The target is a DUF2188 domain-containing protein from Luteimonas: MVRELIEVEASGDGWLVRGEGAALSCATKLQAIEQAHTLASRRYVETGRPTAVRVPVVGGMAVIVGACG

The starting design is a 92-residue minibinder: DNITLRTIIIRFSVRVNGKIFPATAIIRYYKNEKGGPFISILIVAEGEYTEEEKEELQEKLEEIIEKVKEKLREAFPGAEIQSDIFIDDFNQ

A model of the two together, with the target as the first chain:
């Protein structure tokens, strides 16, 4: 089973959290990570599928953090 | 429908070589149909670090997370704990 990812991405002046066909705007990267982890954990408790958060990094590939399940 | 999710967010600082670095601990306790209790701990630090600072910060955050896990095991015996540290270094 593959892990369901909640995505964090830069968008204009701020940050987007994407998952389950929804998007949430956040002012800061930290806020986005916090909200993405909220969604990942909520999604895990609702569905039983393992989840995590995918976060972009400067000068590198995106990282997967905050695994639930 | 027997689902529980609780969250604690703690903002704190770590001293490294005379400098203070902010960090955030996101702790989630959850239980679902698959079982539980489960605990997920994510510590996030964001900033610009020298390589030495990043290494020392990682070590200190690992110490902190182990102490947090000890306390959580006492409070929630039998909980499965997952943990992660993300040092988001803008200089990479």
């Amino acid at each position: 089973m593959v892990r369901e990812l909640i995505e964090v991405e830069a968008s204009g002046d701020g940050w987007l959290v994407r998952g389950e066909g929804a998007a949430l705007s956040c002012a800061t990267k930290l806020q986005a990570i916090e909200q993405a982890h909220t969604l990942a954990s909520r999604r895990y408790v609702e569905t039983g599928r393992p989840t995590a958060v995918r976060v972009p990094v400067v000068g590198g590939m995106a990282v997967i953090v905050g695994a639930c399940g | 429908d027997n689902i529980t999710l609780r969250t604690i967010i703690i903002r704190f600082s770590v001293r490294v070589n005379g400098k203070i670095f902010p960090a955030t601990a996101i702790i989630r306790y959850y239980k679902n149909e698959k079982g539980g209790p489960f605990i997920s701990i994510l510590i996030v630090a964001e900033g610009e670090y020298t390589e030495e600072e990043k290494e020392e910060l990682q070590e200190k955050l690992e110490e902190i997370i182990e102490k947090v896990k000890e306390k959580l095991r006492e409070a929630f015996p039998g909980a499965e704990i997952q943990s992660d540290i993300f040092i988001d270094d803008f200089n990479q």

The binder lays four strands across a target helix, from about Lys29 to Val45, and against neighbouring strands and the target's tail, Gly66 to Gly69. The site offers hydrophobic side chains, charged groups and exposed backbone. Every structure and binding effect described here is predicted by computation, not measured.

Mutations always refer to the binder. Each variant is made from the best design so far, called the reference, and compared with it.

Problem: What does Y30D do, replacing an aromatic ring on strand 2 with a short acid?

Solution: Predicted affinity rises, and this variant becomes the reference. Tyr30 rests against target Tyr44 and Val45, while Asp30 keeps only Val45. Binder Glu80 gains a hydrogen bond to target Tyr44, binder Ile26 and Phe38 add packing, and binder Arg28 loses contacts, so the benefit may lie in this rearrangement.

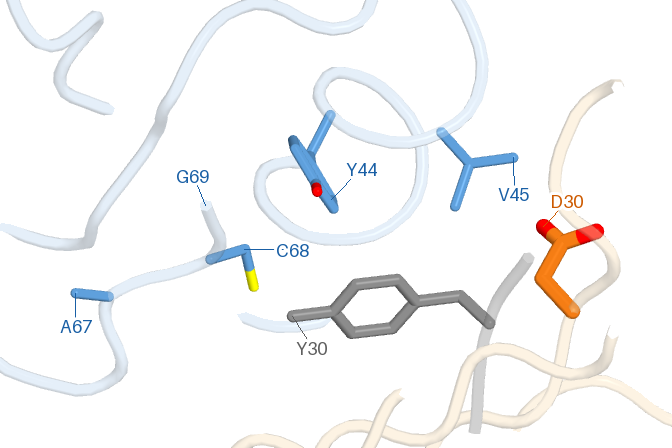
Y30D near target Tyr44, Val45 and Cys68, with the old side chain gray, the new one orange and target residues blue. Dashes in these pictures mark polar contacts in a single prediction; the text goes by what most predictions agree on, which may be fewer bonds.

Problem: How does F38V, a smaller hydrophobic residue on strand 3, fare?

Solution: It is far inferior by the score. Phe38 lies against target Tyr44, Val45 and Cys68, whereas the valine variant cannot be placed reliably. Valine is probably too short to bridge helix and tail.

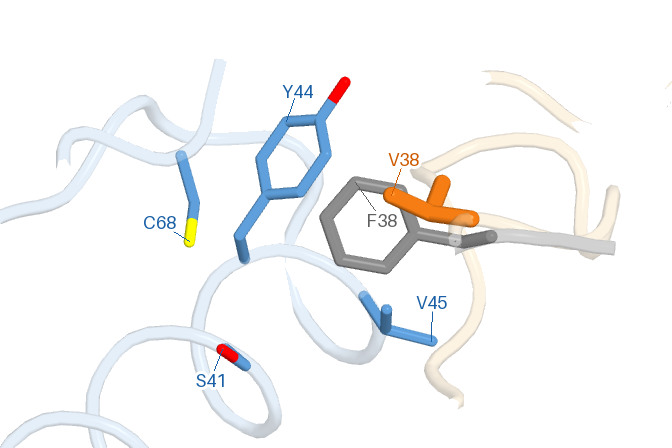
F38V overlaid on the reference pose, beside target Tyr44, Val45 and Cys68.

Problem: What happens when D30R reverses a charge on strand 2?

Solution: Predicted affinity falls sharply. Arg30 still touches target Val45, but binder Phe38 loses that residue and binder Arg28 loses target Ser41. A long, positive side chain here may unsettle its neighbours.

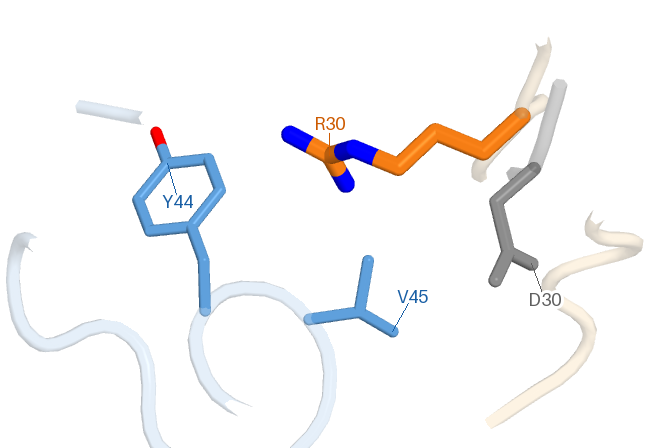
D30R beside target Tyr44 and Val45.

Problem: What follows when F86Y adds a hydroxyl on strand 4?

Solution: It is expected to hurt greatly. Tyr86 keeps the phenylalanine's contacts with target Ile33, Val55, Val57, Val63 and Val65, and adds a hydrogen bond to target Lys29. Burying a polar group in this greasy patch plausibly costs more than the bond returns.

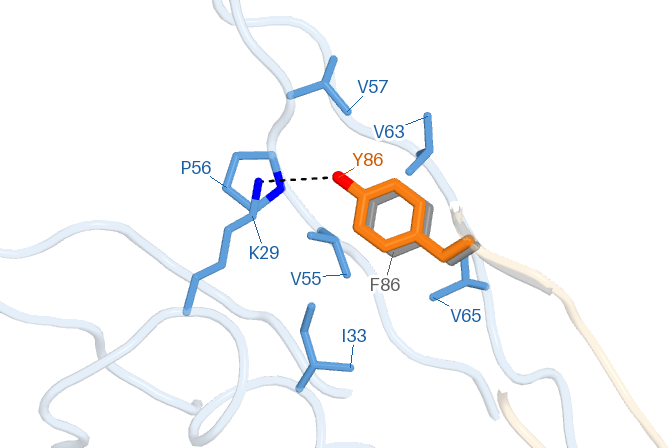
F86Y among target Lys29, Ile33, Val55, Val57, Val63 and Val65.

Problem: How does E46Y, an acid turned aromatic on strand 3, compare?

Solution: By the score it is much inferior. Glu46 only grazes target Lys29 and Leu30, yet with tyrosine no dependable complex emerges. The ring may be too bulky, though such faint contacts do not explain the loss.

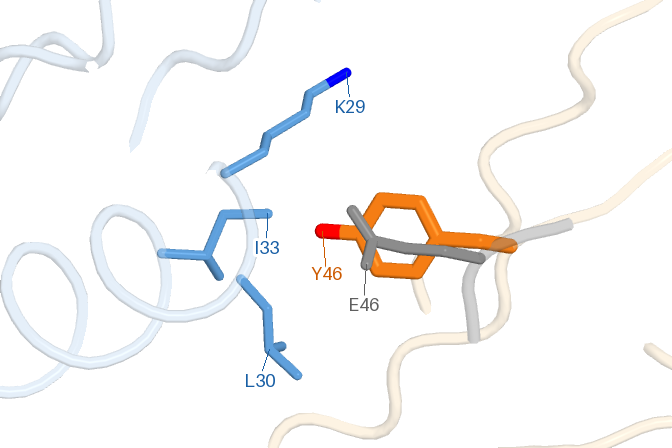
E46Y near target Lys29, Leu30 and Ile33.

Problem: What comes of R11D+F86K, on strands 1 and 4?

Solution: Predicted affinity falls steeply, and the binder's placement becomes uncertain. Arg11 forms a salt bridge with target Glu34, which aspartate could repel, while Lys86 would bring charge into the target's hydrophobic patch. Either mutation or both could be responsible.

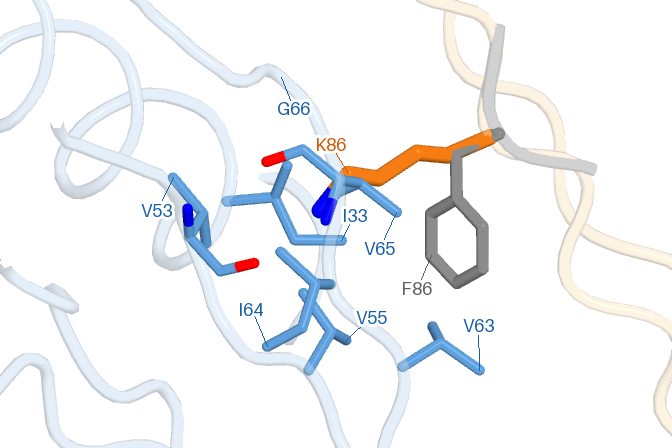
F86K overlaid on the reference pose, near target Ile33, Val55, Val63 and Val65.

Problem: What is the effect of L5Q+Q82D, also on strands 1 and 4?

Solution: The pair is expected to help, and both mutations enter the reference. Leu5 has no steady contact by this stage, and Gln5 just brushes target Arg42. Asp82 keeps the glutamine's hydrogen bond to the backbone of target Gly69 but gives up packing against target Cys68. These small shifts leave the gain unexplained, and neither mutation can be credited alone.

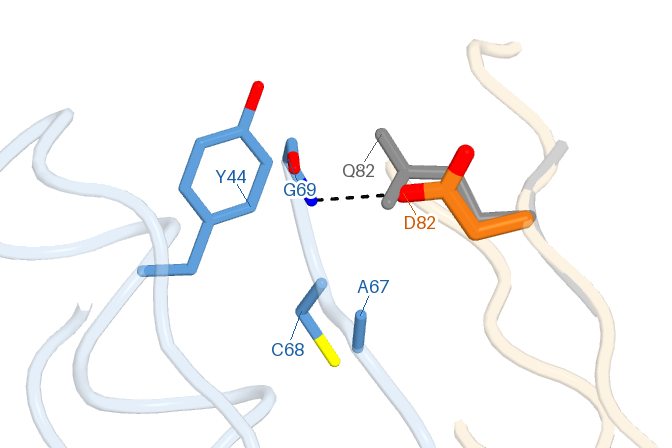
Q82D beside target Tyr44, Ala67, Cys68 and Gly69.

Problem: What happens when S40A removes a hydroxyl from strand 3?

Solution: The variant is far inferior by the score. Ser40 hydrogen-bonds to target His37, which alanine's side chain cannot do, and the modelled complex becomes unreliable. This small polar contact appears to help position the sheet on the helix.

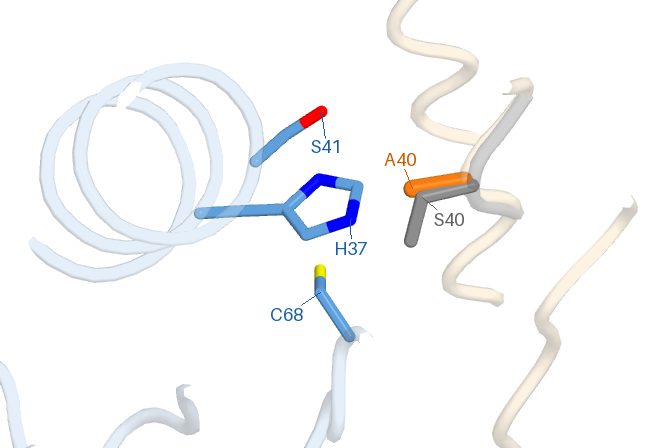
S40A overlaid on the reference pose, with target His37, Ser41 and Cys68.

Problem: How does F90Y, in a loop near the binder's end, turn out?

Solution: Predicted affinity falls. Either ring merely skims target Val58, and binder Thr24 gains a contact with target Leu30, so the contacts offer no clear cause.

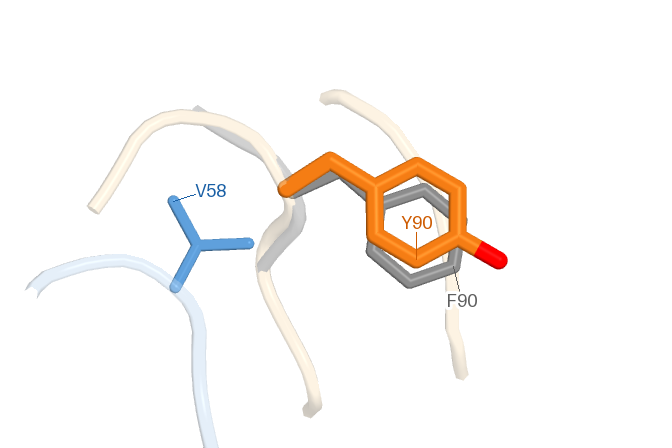
F90Y next to target Val58.

Problem: What does R28N, a shorter, neutral side chain on strand 2, do?

Solution: It is superior by the score and joins the reference. Asn28 retains the arginine's packing against target Thr38 and Ser41 and adds hydrogen bonds to target His37 and Thr38. Binder Thr24 and Leu42 also gain contacts, with target Leu30 and Gly66 respectively. A compact amide seems to suit this polar stretch of helix.

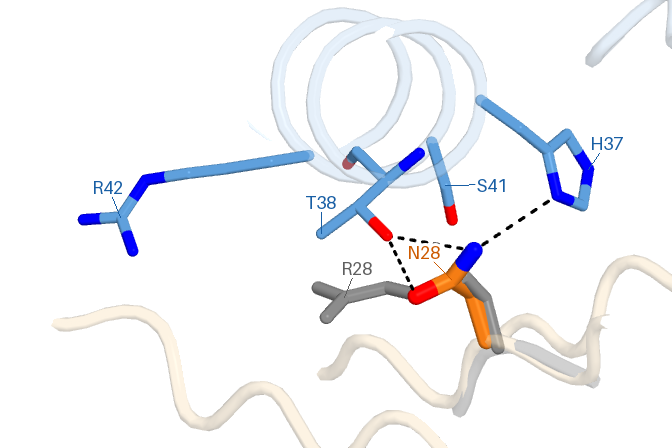
R28N facing target His37, Thr38, Ser41 and Arg42.

Problem: How does F38W+E46R, both on strand 3, compare?

Solution: It is expected to hurt badly, and no trustworthy pose is found. Phe38 now nestles among target Ser41, Tyr44, Val45 and Cys68, where tryptophan may not fit. Arg46 would put positive charge near target Lys29, and the two effects cannot be separated.

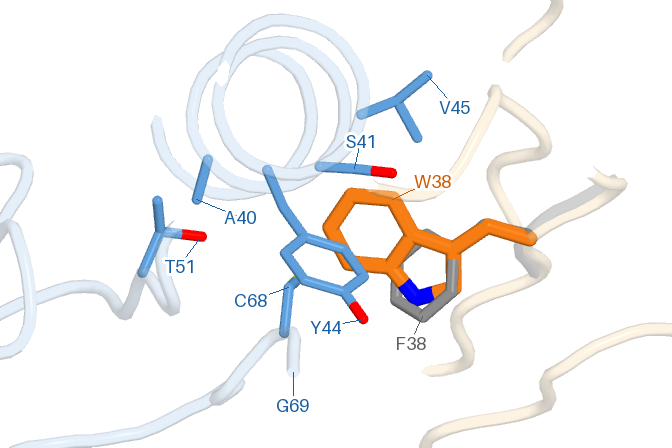
F38W overlaid on the reference pose, among target Ser41, Tyr44, Val45 and Cys68.

Problem: What results when E46D shortens an acid on strand 3?

Solution: Predicted affinity is about the same, so the reference stays. The glutamate's faint touch on target Lys29 and Leu30 disappears, which suggests it is dispensable and that the earlier tyrosine suffers from what it adds.

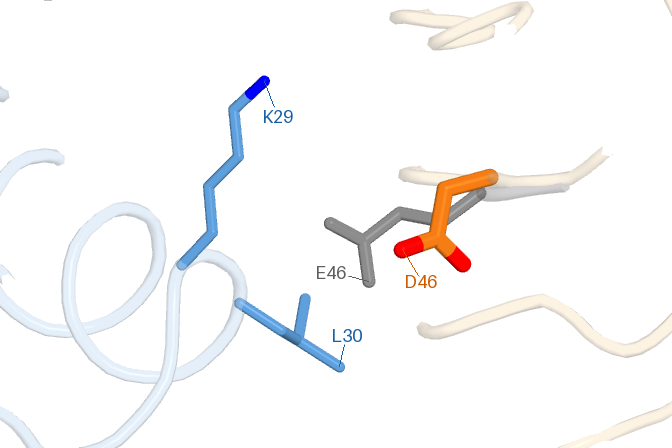
E46D near target Lys29 and Leu30.

Problem: What does the charge reversal E80R do on strand 4?

Solution: It is roughly level by the score and is not kept. Glutamate and arginine both lean on target Tyr44 and hydrogen-bond to it. A tyrosine hydroxyl can donate or accept, which may explain why either charge serves.

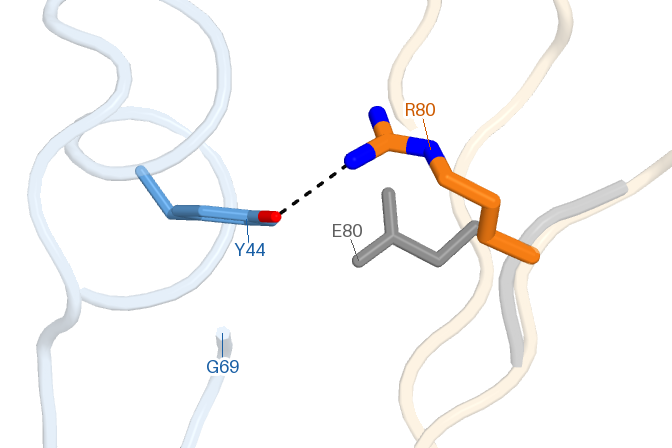
E80R beside target Tyr44 and Gly69.

Problem: How does I9N, from hydrophobic to polar on strand 1, fare?

Solution: It is expected to make little difference, and Ile9 remains. Both side chains sit against target Glu34, a contact that apparently does not require hydrophobicity.

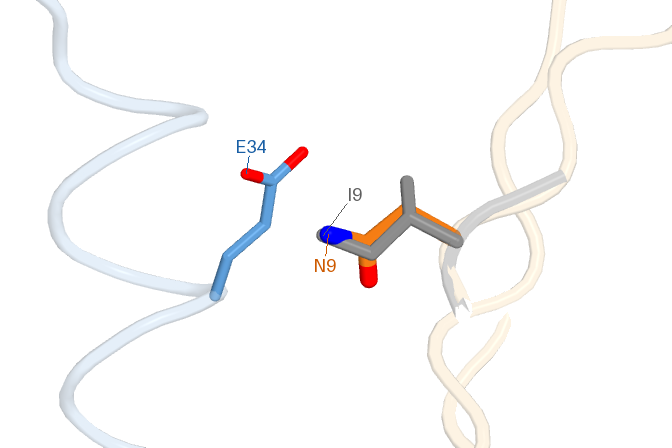
I9N next to target Glu34.

Problem: What follows from R11I+Q92A, on strand 1 and at the binder's last residue?

Solution: Predicted affinity falls a long way, with no convincing placement of the binder. Isoleucine cannot replace the salt bridge from Arg11 to target Glu34, while Gln92 hardly reaches target Val58 and Gly59. The lost bridge is the likelier cause, though no variant isolates it.

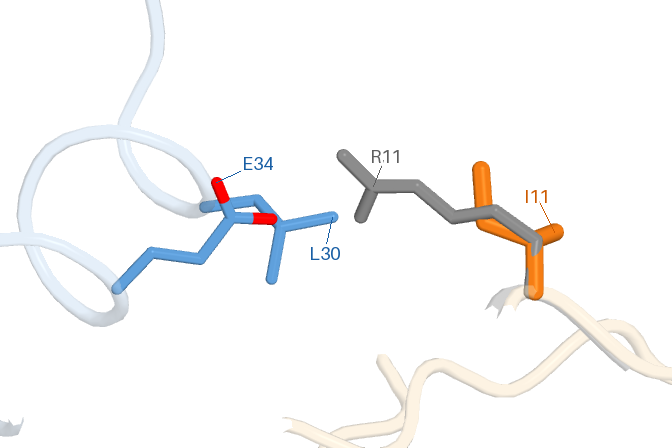
R11I overlaid on the reference pose, with target Leu30 and Glu34.

Problem: What happens when I3H puts an imidazole early in strand 1?

Solution: Predicted affinity holds about steady, and the reference is unchanged. Ile3 touches target Glu46, whereas His3 meets target Arg42 and Val45, seemingly an even trade.

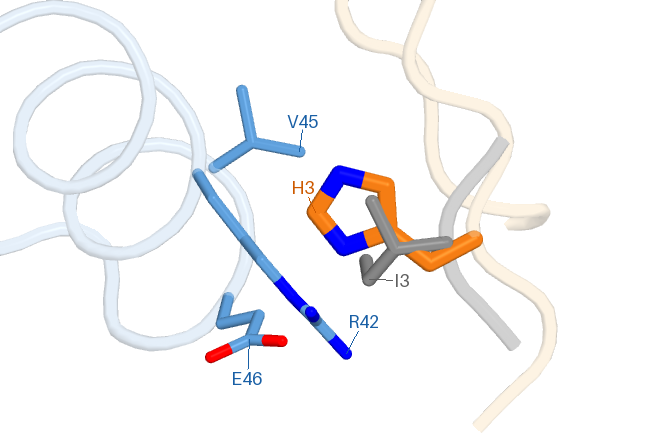
I3H near target Arg42, Val45 and Glu46.

Problem: What is the effect of L42R, which adds a charge to strand 3?

Solution: It is markedly inferior by the score. Leu42 fits against target His37 and Gly66, and with arginine the pose is in doubt. The space between helix and tail probably accommodates a long, charged group poorly.

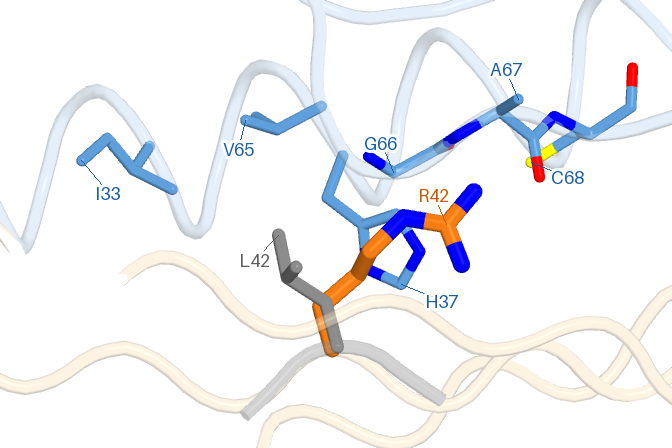
L42R overlaid on the reference pose, among target Ile33, His37, Val65 and Gly66.

The best design overall carries L5Q+R28N+Y30D+Q82D. It is far superior to the start by the score and has a confidently predicted interface. Its sequence is: DNITQRTIIIRFSVRVNGKIFPATAIINYDKNEKGGPFISILIVAEGEYTEEEKEELQEKLEEIIEKVKEKLREAFPGAEIDSDIFIDDFNQ

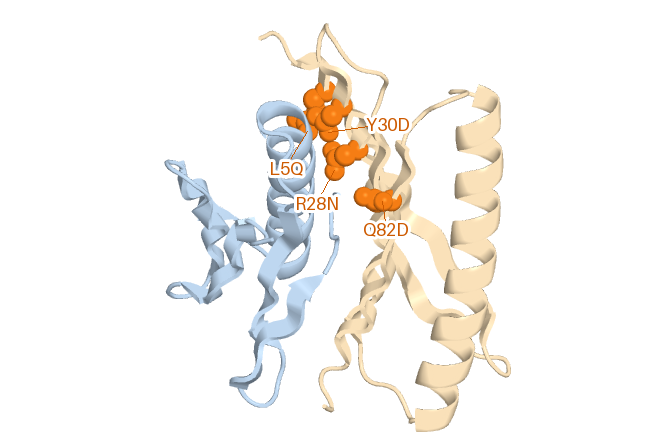
The whole final complex, with the target pale blue, the binder pale orange and side chains that differ from the start as orange spheres.

Against this target, the predictions favor a sheet with closely fitted hydrophobic anchors. Binder Phe86 covers the target's Ile33 and valine patch, binder Phe38 spans target Tyr44, Val45 and Cys68, and binder Leu42 lies between target His37 and Gly66. They also favor short polar side chains along the helix: binder Ser40 and Asn28 bonding to target His37, and aspartate over tyrosine or arginine at binder position 30.

Around this core, the best model retains salt bridges from binder Arg11 and Asp88 to target Glu34 and Lys29, and hydrogen bonds from binder Asp82 and Asp84 to the backbone of the target's tail, though their individual worth is untested. Binder positions 3, 9 and 80 tolerate the substitutions tried. The predictions argue against shrinking the binder's Phe38, adding polarity at 86 or positive charge at 42, removing the hydroxyl at 40, and placing tyrosine at 46 or 90.